Picture a phenylalanine whose broad aromatic ring lies on a strand at the edge of a protein surface. Greasy residues flank it, and several acidic ones are scattered close by. A binder that settles here has to suit both the oily patch and the negative charge.

The protein is an FHA domain-containing protein from Variovorax; FHA domains are best known for recognising phosphothreonine. The binder is a nanobody, a single antibody domain that usually makes contact through three loops, CDR1, CDR2 and CDR3. Both chains are numbered sequentially from their first residue.

Target sequence: MTELPTLLIEHPSGFTELHTLRAPTTRVGRARGNDVTLDDARVSREHAVITVDGAFVLIEDLGSRNGVFVNGRKVTIDALASGDVVTIGDSTLRFTSQHTDYSHIEAEPLSSVPGLRFLPDDTRDTEK
Starting binder sequence: QVQLQESGGGLVQAGGSLRLSCAASGSLSSIKLTGWYRQAPGKEREQVAGILSNGTTIYADSVKGRFTISRDNDTVYLQMNSLKPEDTAVYYCAAAVSIRNRPPGNWDYWGQGTQVTVSS

The two are predicted to dock like this:
């Protein structure tokens, strides 16, 4: 049985949902007309698009105000591999696929991404 | 307008290597994705490999670890190592200006194809 790729979406509220990528194109943004609606003021109305063409699963930033991040690296366009985490505004979208034959340009460390923070990794805990 | 021309196909024994080239006439500056498809007799055309404008590479499961796609200016290459009889197909170069709102497999530019035959 062939499984379609999925996005596990974690909203800022903590609400999670699973979106199955059934269509060739999945529009992501704050506007209700998108296929994935992110209720988040930091998300542009039409923020990103995910395109599935066989093994090619691509994400493209549609000129958003705050950008699209794949594993902490800001991208204009990138390919998604299973396990990749997309960050849009304060929402995260974890991509899962049965196809894992992607290679990526080495990403910059997350510490170089302005404004990004990780919960519950608080470096103060390791000192204090 | 971009025209694509493949070269480097031919007959090779199993376990051998070939390097395919795809030369572009015209500007590739607006191209977001270039790649290779192949079609074996009696089968549907399938993706082989792709390379994005930012250098990110993508491979089909069947060729992972054996094929390498690369791009140098207006030429895209496919290095094919450890070739198997099931790699026998016509290989097509393709390019897309945009990936949004595009049906699968419907790219903007296609080459004419180059035959690769792998004998046992």
């Amino acid at each position: 049985m062939t499984e379609l790729p999925t996005l596990l979406i974690e909203h800022p509220s903590g609400f999670t949902e699973l979106h199955t990528l059934r269509a060739p194109t999945t529009r992501v943004g704050r506007a209700r007309g998108n296929d994935v609606t992110l209720d988040d003021a930091r998300v542009s109305r039409e923020h990103a698009v995910i395109t599935v063409d066989g093994a090619f699963v691509l994400i493209e930033d549609l000129g958003s105000r705050n950008g699209v991040f794949v594993n902490g690296r800001k991208v204009t366009i990138d390919a998604l591999a299973s396990g990749d985490v997309v960050t849009i505004g304060d929402s995260t979208l974890r991509f899962t696929s049965q196809h894992t034959d992607y290679s990526h340009i080495e990403a910059e460390p997350l510490s170089s991404v302005p404004g990004l923070r990780f919960l519950p990794d608080d470096t103060r805990d390791t000192e204090k | 307008q971009v025209q694509l021309q493949e070269s480097g196909g031919g007959l090779v024994q199993a376990g051998g290597s070939l390097r395919l080239s795809c030369a572009a006439s015209g500007s590739l500056s607006s191209i977001k994705l270039t790649g290779w498809y192949r079609q074996a007799p009696g089968k549907e055309r399938e993706q082989v490999a792709g390379i994005l404008s930012n250098g990110t590479t993508i491979y089909a499961d069947s060729v992972k670890g054996r094929f390498t796609i690369s791009r140098d200016n207006d030429t895209v290459y496919l290095q094919m190592n450890s070739l198997k009889p099931e790699d026998t197909a016509v290989y097509y170069c393709a390019a897309a200006v945009s990936i949004r709102n595009r049906p699968p497999g419907n790219w903007d530019y296609w080459g004419q194809g180059t035959q690769v035959t792998v004998s046992s």

The phenylalanine is F56. Around it lie V49, T51, L58 and I77, with D53, E60, D78 and D101 supplying negative charge. Structures and changes in binding alike are computed by structure prediction; nothing here is measured in a lab. In each round, substitutions are made in the parent sequence, meaning the best design so far. Try to guess each outcome before reading the result.

**Round 1: S53Y and N54D**

What happens when two small polar residues in CDR2 become a tyrosine and an aspartate? S53Y adds a large aromatic ring, and N54D adds a negative charge. The model finds no reliable placement for the starting binder, so the old contacts of S53 and N54 are unknown.

Result: The variant ranks lower, and the parent sequence stays as it is. Y53 and D54 have no dependable placement either. With no trusted contacts before or after, the cause stays open, though an added negative charge is a doubtful match for an acidic site.

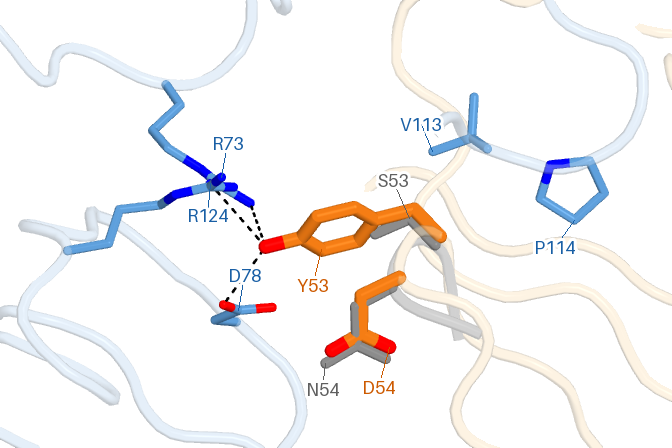
Close-up of S53Y and N54D, with the old side chains gray, the new ones orange and target residues including R73 and D78 blue; the old binder is laid onto the new pose. Here and below, any dashes link polar atoms that lie close in one sampled model; a bond that most other predictions lack is treated as absent in the text.

**Round 2: L52E and T56I**

Could CDR2 trade a greasy residue for a charged one at 52, and do the reverse at 56? L52E replaces an oily side chain with an acid, while T56I replaces a small polar one with an oily one. The parent sequence still has no reliable placement, so neither old residue has a known contact.

Result: Computed binding goes down, and neither substitution is kept. E52 and I56 also lack a trustworthy position. Glutamate may be unwelcome near so many acids, but the contacts cannot confirm it.

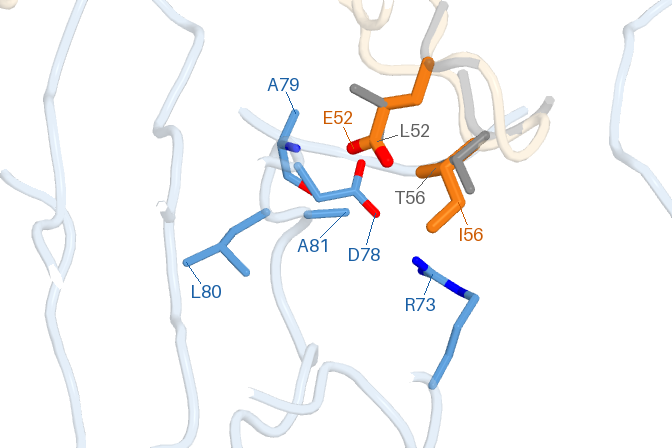
Close-up of L52E and T56I, with R73, D78 and A79 among the target residues drawn.

**Round 3: K32L and T56R**

What if a positive charge leaves CDR1 and another appears in CDR2? K32L turns a lysine into an oily leucine, and T56R turns a small threonine into a long, positively charged arginine. Neither old residue has a known contact.

Result: This variant is predicted to bind far better, and both substitutions carry forward. The model now has a confident placement. L32 rests against I77, while R56 forms a salt bridge with D78 and a hydrogen bond to S103. Opposite charges attract, and oil suits oil, which probably helps at both positions; the round does not show how much each contributes.

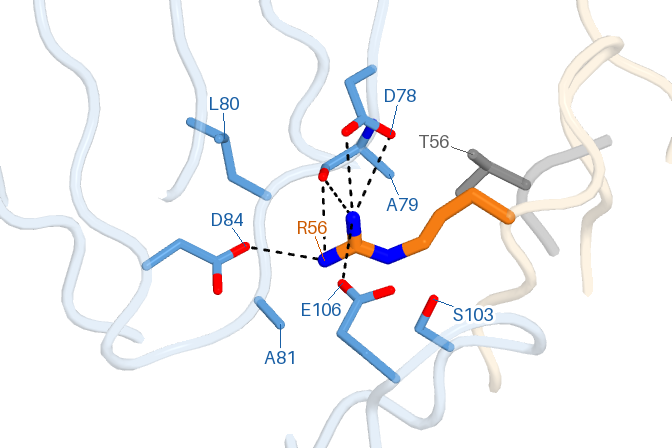
Close-up of T56R, with D78, A79 and S103 among the target residues drawn.

**Round 4: I58E and S98I**

Can CDR2 take a negative charge at 58 if CDR3 gains an oily residue at 98? In the parent sequence, I58 lies against F56 and D101 of the target. S98 has no lasting contact.

Result: The variant ranks far lower, so the parent sequence is unchanged. The confident placement is lost, and with it I58's contacts. A likely reason is that glutamate is a poor replacement beside the F56 ring and the negative D101, although S98I changes at the same time.

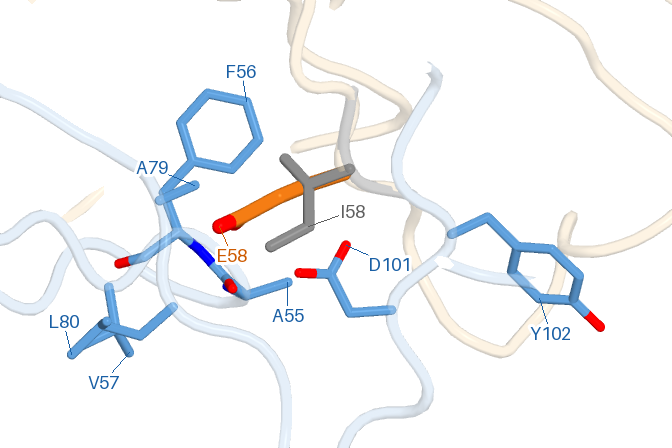
Close-up of I58E, with F56, A79 and D101 among the target residues drawn; the variant is laid onto the earlier design's pose.

**Round 5: G55T and Y59F**

How much can two light changes in CDR2 matter? G55T adds a small side chain where the parent sequence has no lasting target contact. Y59F removes only a hydroxyl group from a tyrosine that grazes A55, T100, D101 and Y102.

Result: Computed binding drops sharply, and both substitutions are dropped. T55 still finds no lasting contact, and F59 only grazes Y102. Nearby, I58 gains contact with Y102, while D61 of the binder loses H99 of the target. These modest shifts do not explain so large a fall.

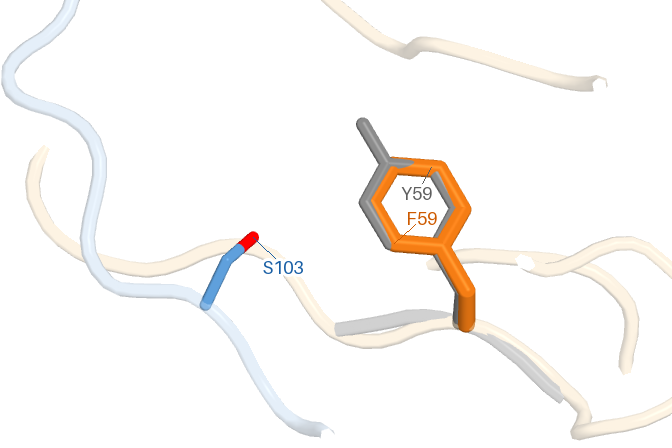
Close-up of Y59F, with target residue S103 drawn and the old binder laid onto the new pose.

**Round 6: N54R and I99H**

Would an arginine in CDR2 and a histidine in CDR3 suit this acidic surface? N54 lightly touches I77 and D78. I99 is an oily residue lying against T51 and L58.

Result: The variant is predicted to bind much worse, and the parent sequence stands. Neither R54 nor H99 has a reliable placement. Histidine is more polar than isoleucine, so it may fit L58 less well, but N54R could equally be responsible.

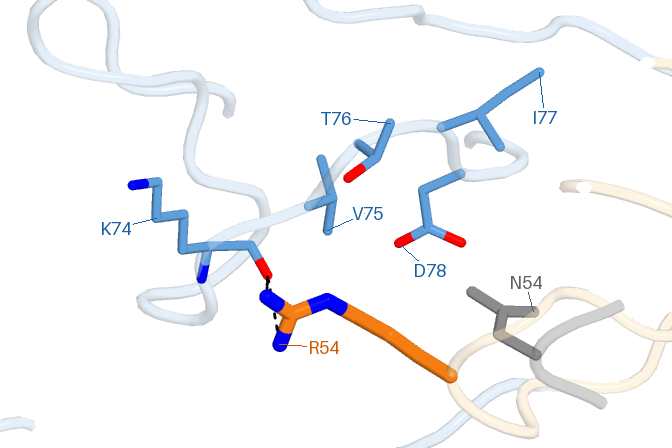
Close-up of N54R, with I77 and D78 among the target residues drawn.

**Round 7: L52S and R56F**

Does CDR2 need both its oily residue at 52 and its charged one at 56? L52 rests against L58, D78 and A79. R56 holds the salt bridge with D78 and the hydrogen bond to S103. Serine is smaller and more polar than leucine; phenylalanine is aromatic and uncharged.

Result: It ranks far lower, and the parent sequence is kept. The model no longer places either residue with confidence. F56 of this variant cannot form the salt bridge to D78, and serine offers little oily surface, so both changes plausibly hurt.

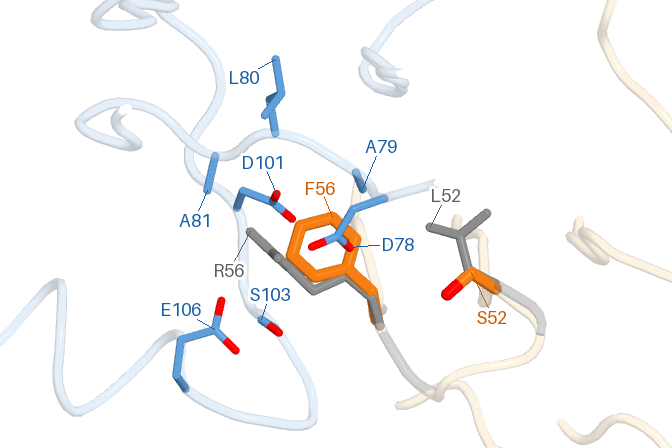
Close-up of R56F and L52S, with D78, A79 and S103 among the target residues drawn; the variant is laid onto the earlier design's pose.

**Round 8: L33I and R102V**

What follows when one oily residue in CDR1 replaces another, and an arginine in CDR3 becomes valine? L33 lies against F56 of the target. R102 makes no lasting contact.

Result: Computed binding goes up, and both substitutions join the parent sequence. The pose shifts: I33 now meets L58, while V102 still lacks a lasting contact. L32 reaches E60, L52 reaches I77, and S98 hydrogen-bonds to E60. In exchange, Q47, R100 and W107 lose polar contacts with A55, E60 and D53. With gains and losses mixed, the contacts do not single out a cause.

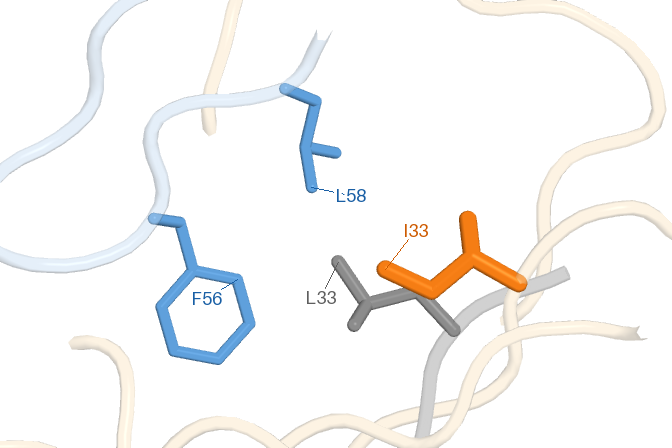
Close-up of L33I, with target residues F56 and L58 drawn.

**Round 9: R100L and P104G**

Can CDR3 give up a charge and a rigid proline together? R100 forms a salt bridge with E46 and lies against L62. P104 touches P24, V52 and D53.

Result: This one ranks far higher, and both substitutions carry forward. In a shifted pose, L100 rests against V49, and the backbone of G104 hydrogen-bonds to D53. Y37 now meets F56, I58 meets A55, and the Q47 side chain hydrogen-bonds to the backbone of A55. Leucine's match with oily V49 may contribute, but the two substitutions are not separated.

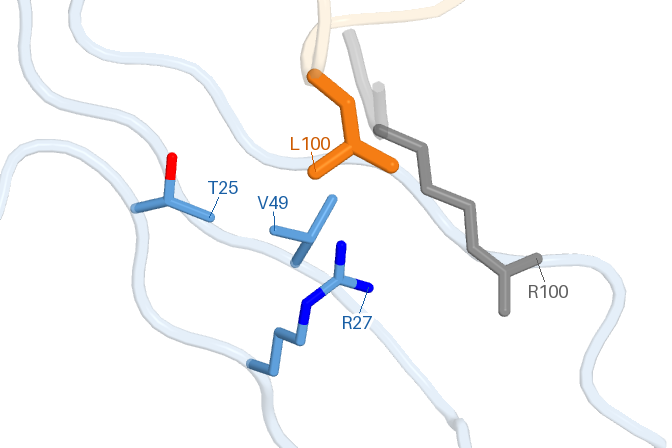
Close-up of R100L, with target residues T25, R27 and V49 drawn and the old binder laid onto the new pose.

**Round 10: L32W and W107V**

Could a tryptophan move, in effect, from CDR3 to CDR1? L32 lies against E60 and I77, and W107 lies against F56. The round enlarges the first side chain and shrinks the second.

Result: Predicted binding becomes far worse, so neither substitution is kept. Both residues lose their reliable placement. Valine lacks the aromatic ring that faced F56, and tryptophan may be too bulky at 32; either could matter.

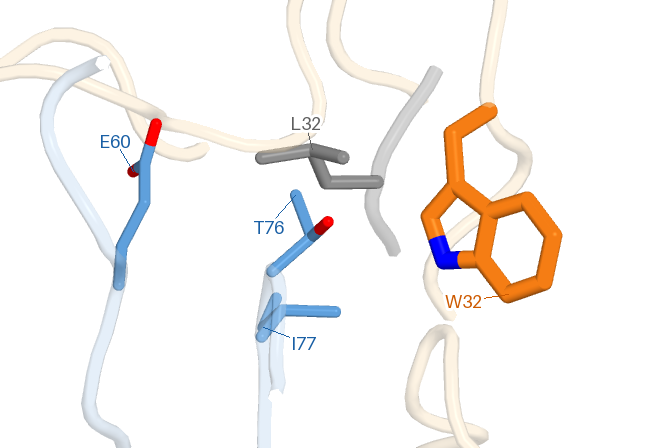
Close-up of L32W, with target residues E60, T76 and I77 drawn; the variant is laid onto the earlier design's pose.

**Round 11: Y59L and G105L**

Is more oily surface simply better? Y59 in CDR2 grazes A55, and G105 in CDR3 grazes D53. Both become leucine.

Result: Computed binding falls a long way, and the parent sequence remains. L59 now rests against Y102, and L105 against F56 and L58, but the binder sits in a different pose. The new side chains do find oily partners, so contact alone does not explain the fall; added bulk at 105 may disturb the earlier arrangement.

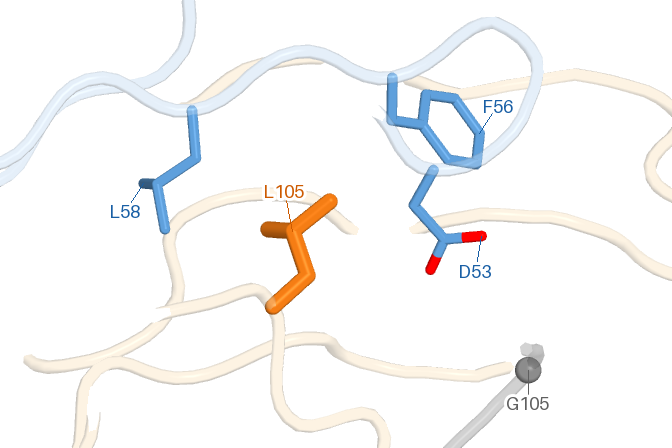
Close-up of G105L, with target residues D53, F56 and L58 drawn and the old binder laid onto the new pose.

**Round 12: V97Y and N101A**

Can substitutions in CDR3 matter where the old residues do so little at the interface? V97 only skims E60, and N101 has no lasting target contact. One becomes a larger aromatic residue, the other a small oily one.

Result: The variant is predicted to bind better, and both substitutions are carried forward. Y97 still only skims E60, and A101 remains without a lasting contact. V102 even loses L58, and G104 loses its backbone hydrogen bond to D53. The contacts do not explain the gain.

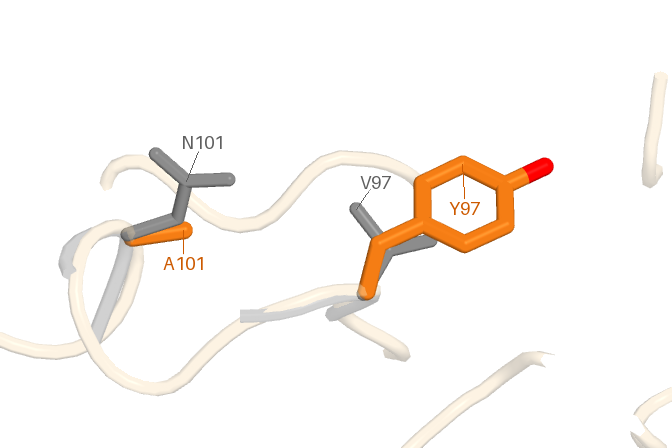
Close-up of V97Y and N101A, where no target residue is close enough to be drawn.

**Round 13: L32N and W107L**

What if CDR1 becomes more polar while CDR3 swaps an aromatic ring for a smaller oily side chain? L32 lies against E60, T76 and I77; W107 lies against F56.

Result: It ranks lower, and the parent sequence is unchanged. N32 keeps only I77, and L107 has no lasting contact. Q47 gains D53, but Y37 loses F56, I58 loses A55, and D61 loses its hydrogen bond to T100. Losing the aromatic partner for F56 is a plausible part of the cause, alongside the weaker contact at 32.

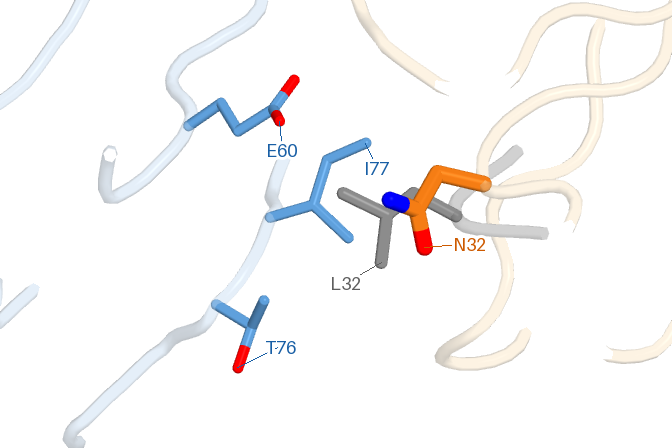
Close-up of L32N, with target residues E60, T76 and I77 drawn.

**Round 14: L32E and W107F**

Does it help to keep an aromatic ring at 107 while putting an acid at 32? The old contacts are the same: L32 with E60, T76 and I77, and W107 with F56.

Result: Computed binding goes down, and both substitutions are set aside. E32 sits near E60, where two negative charges should repel, and F107 just skims F56. V102 regains L58 and G104 regains its backbone bond to D53, while D61 loses its hydrogen bonds to T100 and D101.

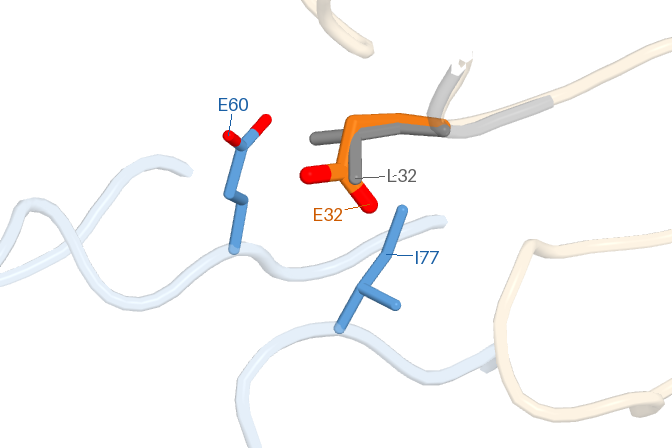
Close-up of L32E, with target residues E60 and I77 drawn and the old binder laid onto the new pose.

**Round 15: L52Y and I99H**

Can two oily anchors become ring-bearing, more polar residues? L52 lies against L58, I77, D78 and A79. I99 touches V49, T51, L58, I59, E60 and I77, and its backbone hydrogen-bonds to E60.

Result: The variant ranks far lower, and the parent sequence stays. Neither Y52 nor H99 is placed with confidence. Both replacements are more polar than the residues they displace, which may suit this greasy patch less well.

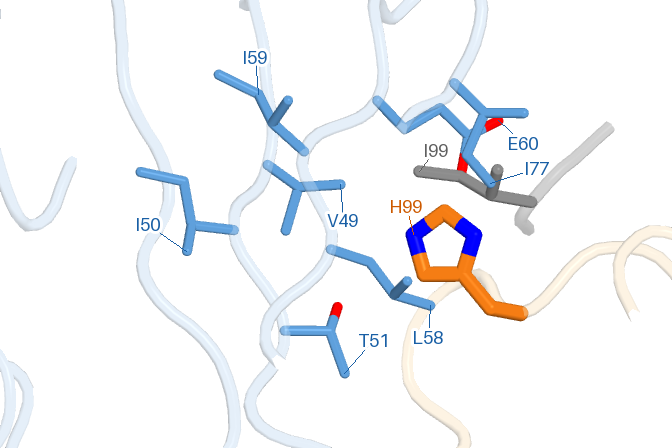
Close-up of I99H, with V49, L58 and E60 among the target residues drawn.

**The best design and what this target wants**

The best design is the parent sequence as it stands after round 12. It carries K32L, L33I, T56R, V97Y, R100L, N101A, R102V and P104G, and it ranks far higher than the starting binder, with a confident predicted interface.

Final binder sequence: QVQLQESGGGLVQAGGSLRLSCAASGSLSSILITGWYRQAPGKEREQVAGILSNGRTIYADSVKGRFTISRDNDTVYLQMNSLKPEDTAVYYCAAAYSILAVPGGNWDYWGQGTQVTVSS

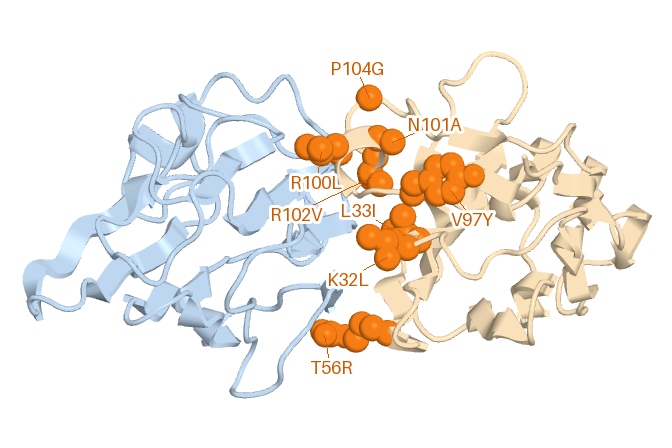
The whole final complex, with the target pale blue, the binder pale orange and the side chains that differ from the start shown as orange spheres.

The predictions favor an oily core with polar contacts around it. Leucine at 52 and isoleucine at 99 lie against the greasy strands, and every replacement seen at either position ranks lower, though always alongside another substitution. Leucine at 32 covers I77 and T76 next to E60; tryptophan, asparagine and glutamate all do worse there, but W107 changes each time too. Tryptophan at 107 faces F56, and isoleucine at 58 lies against A55, F56 and A79. Leucine at 100 adds contact with V49.

At 56, the predictions favor a positive charge: arginine pairs with D78, and neither isoleucine nor phenylalanine can. N54 is worth keeping, since its side chain hydrogen-bonds to the backbone of I77. Around the edge, Q47, D61, K64 and S98 add hydrogen bonds.

The predictions speak against acids at 32, 52 and 58, close to the target's own negative charges, and against assuming that extra oily bulk helps, as leucines at 59 and 105 show. Because substitutions came in pairs, most of these lessons are strong hints rather than isolated effects.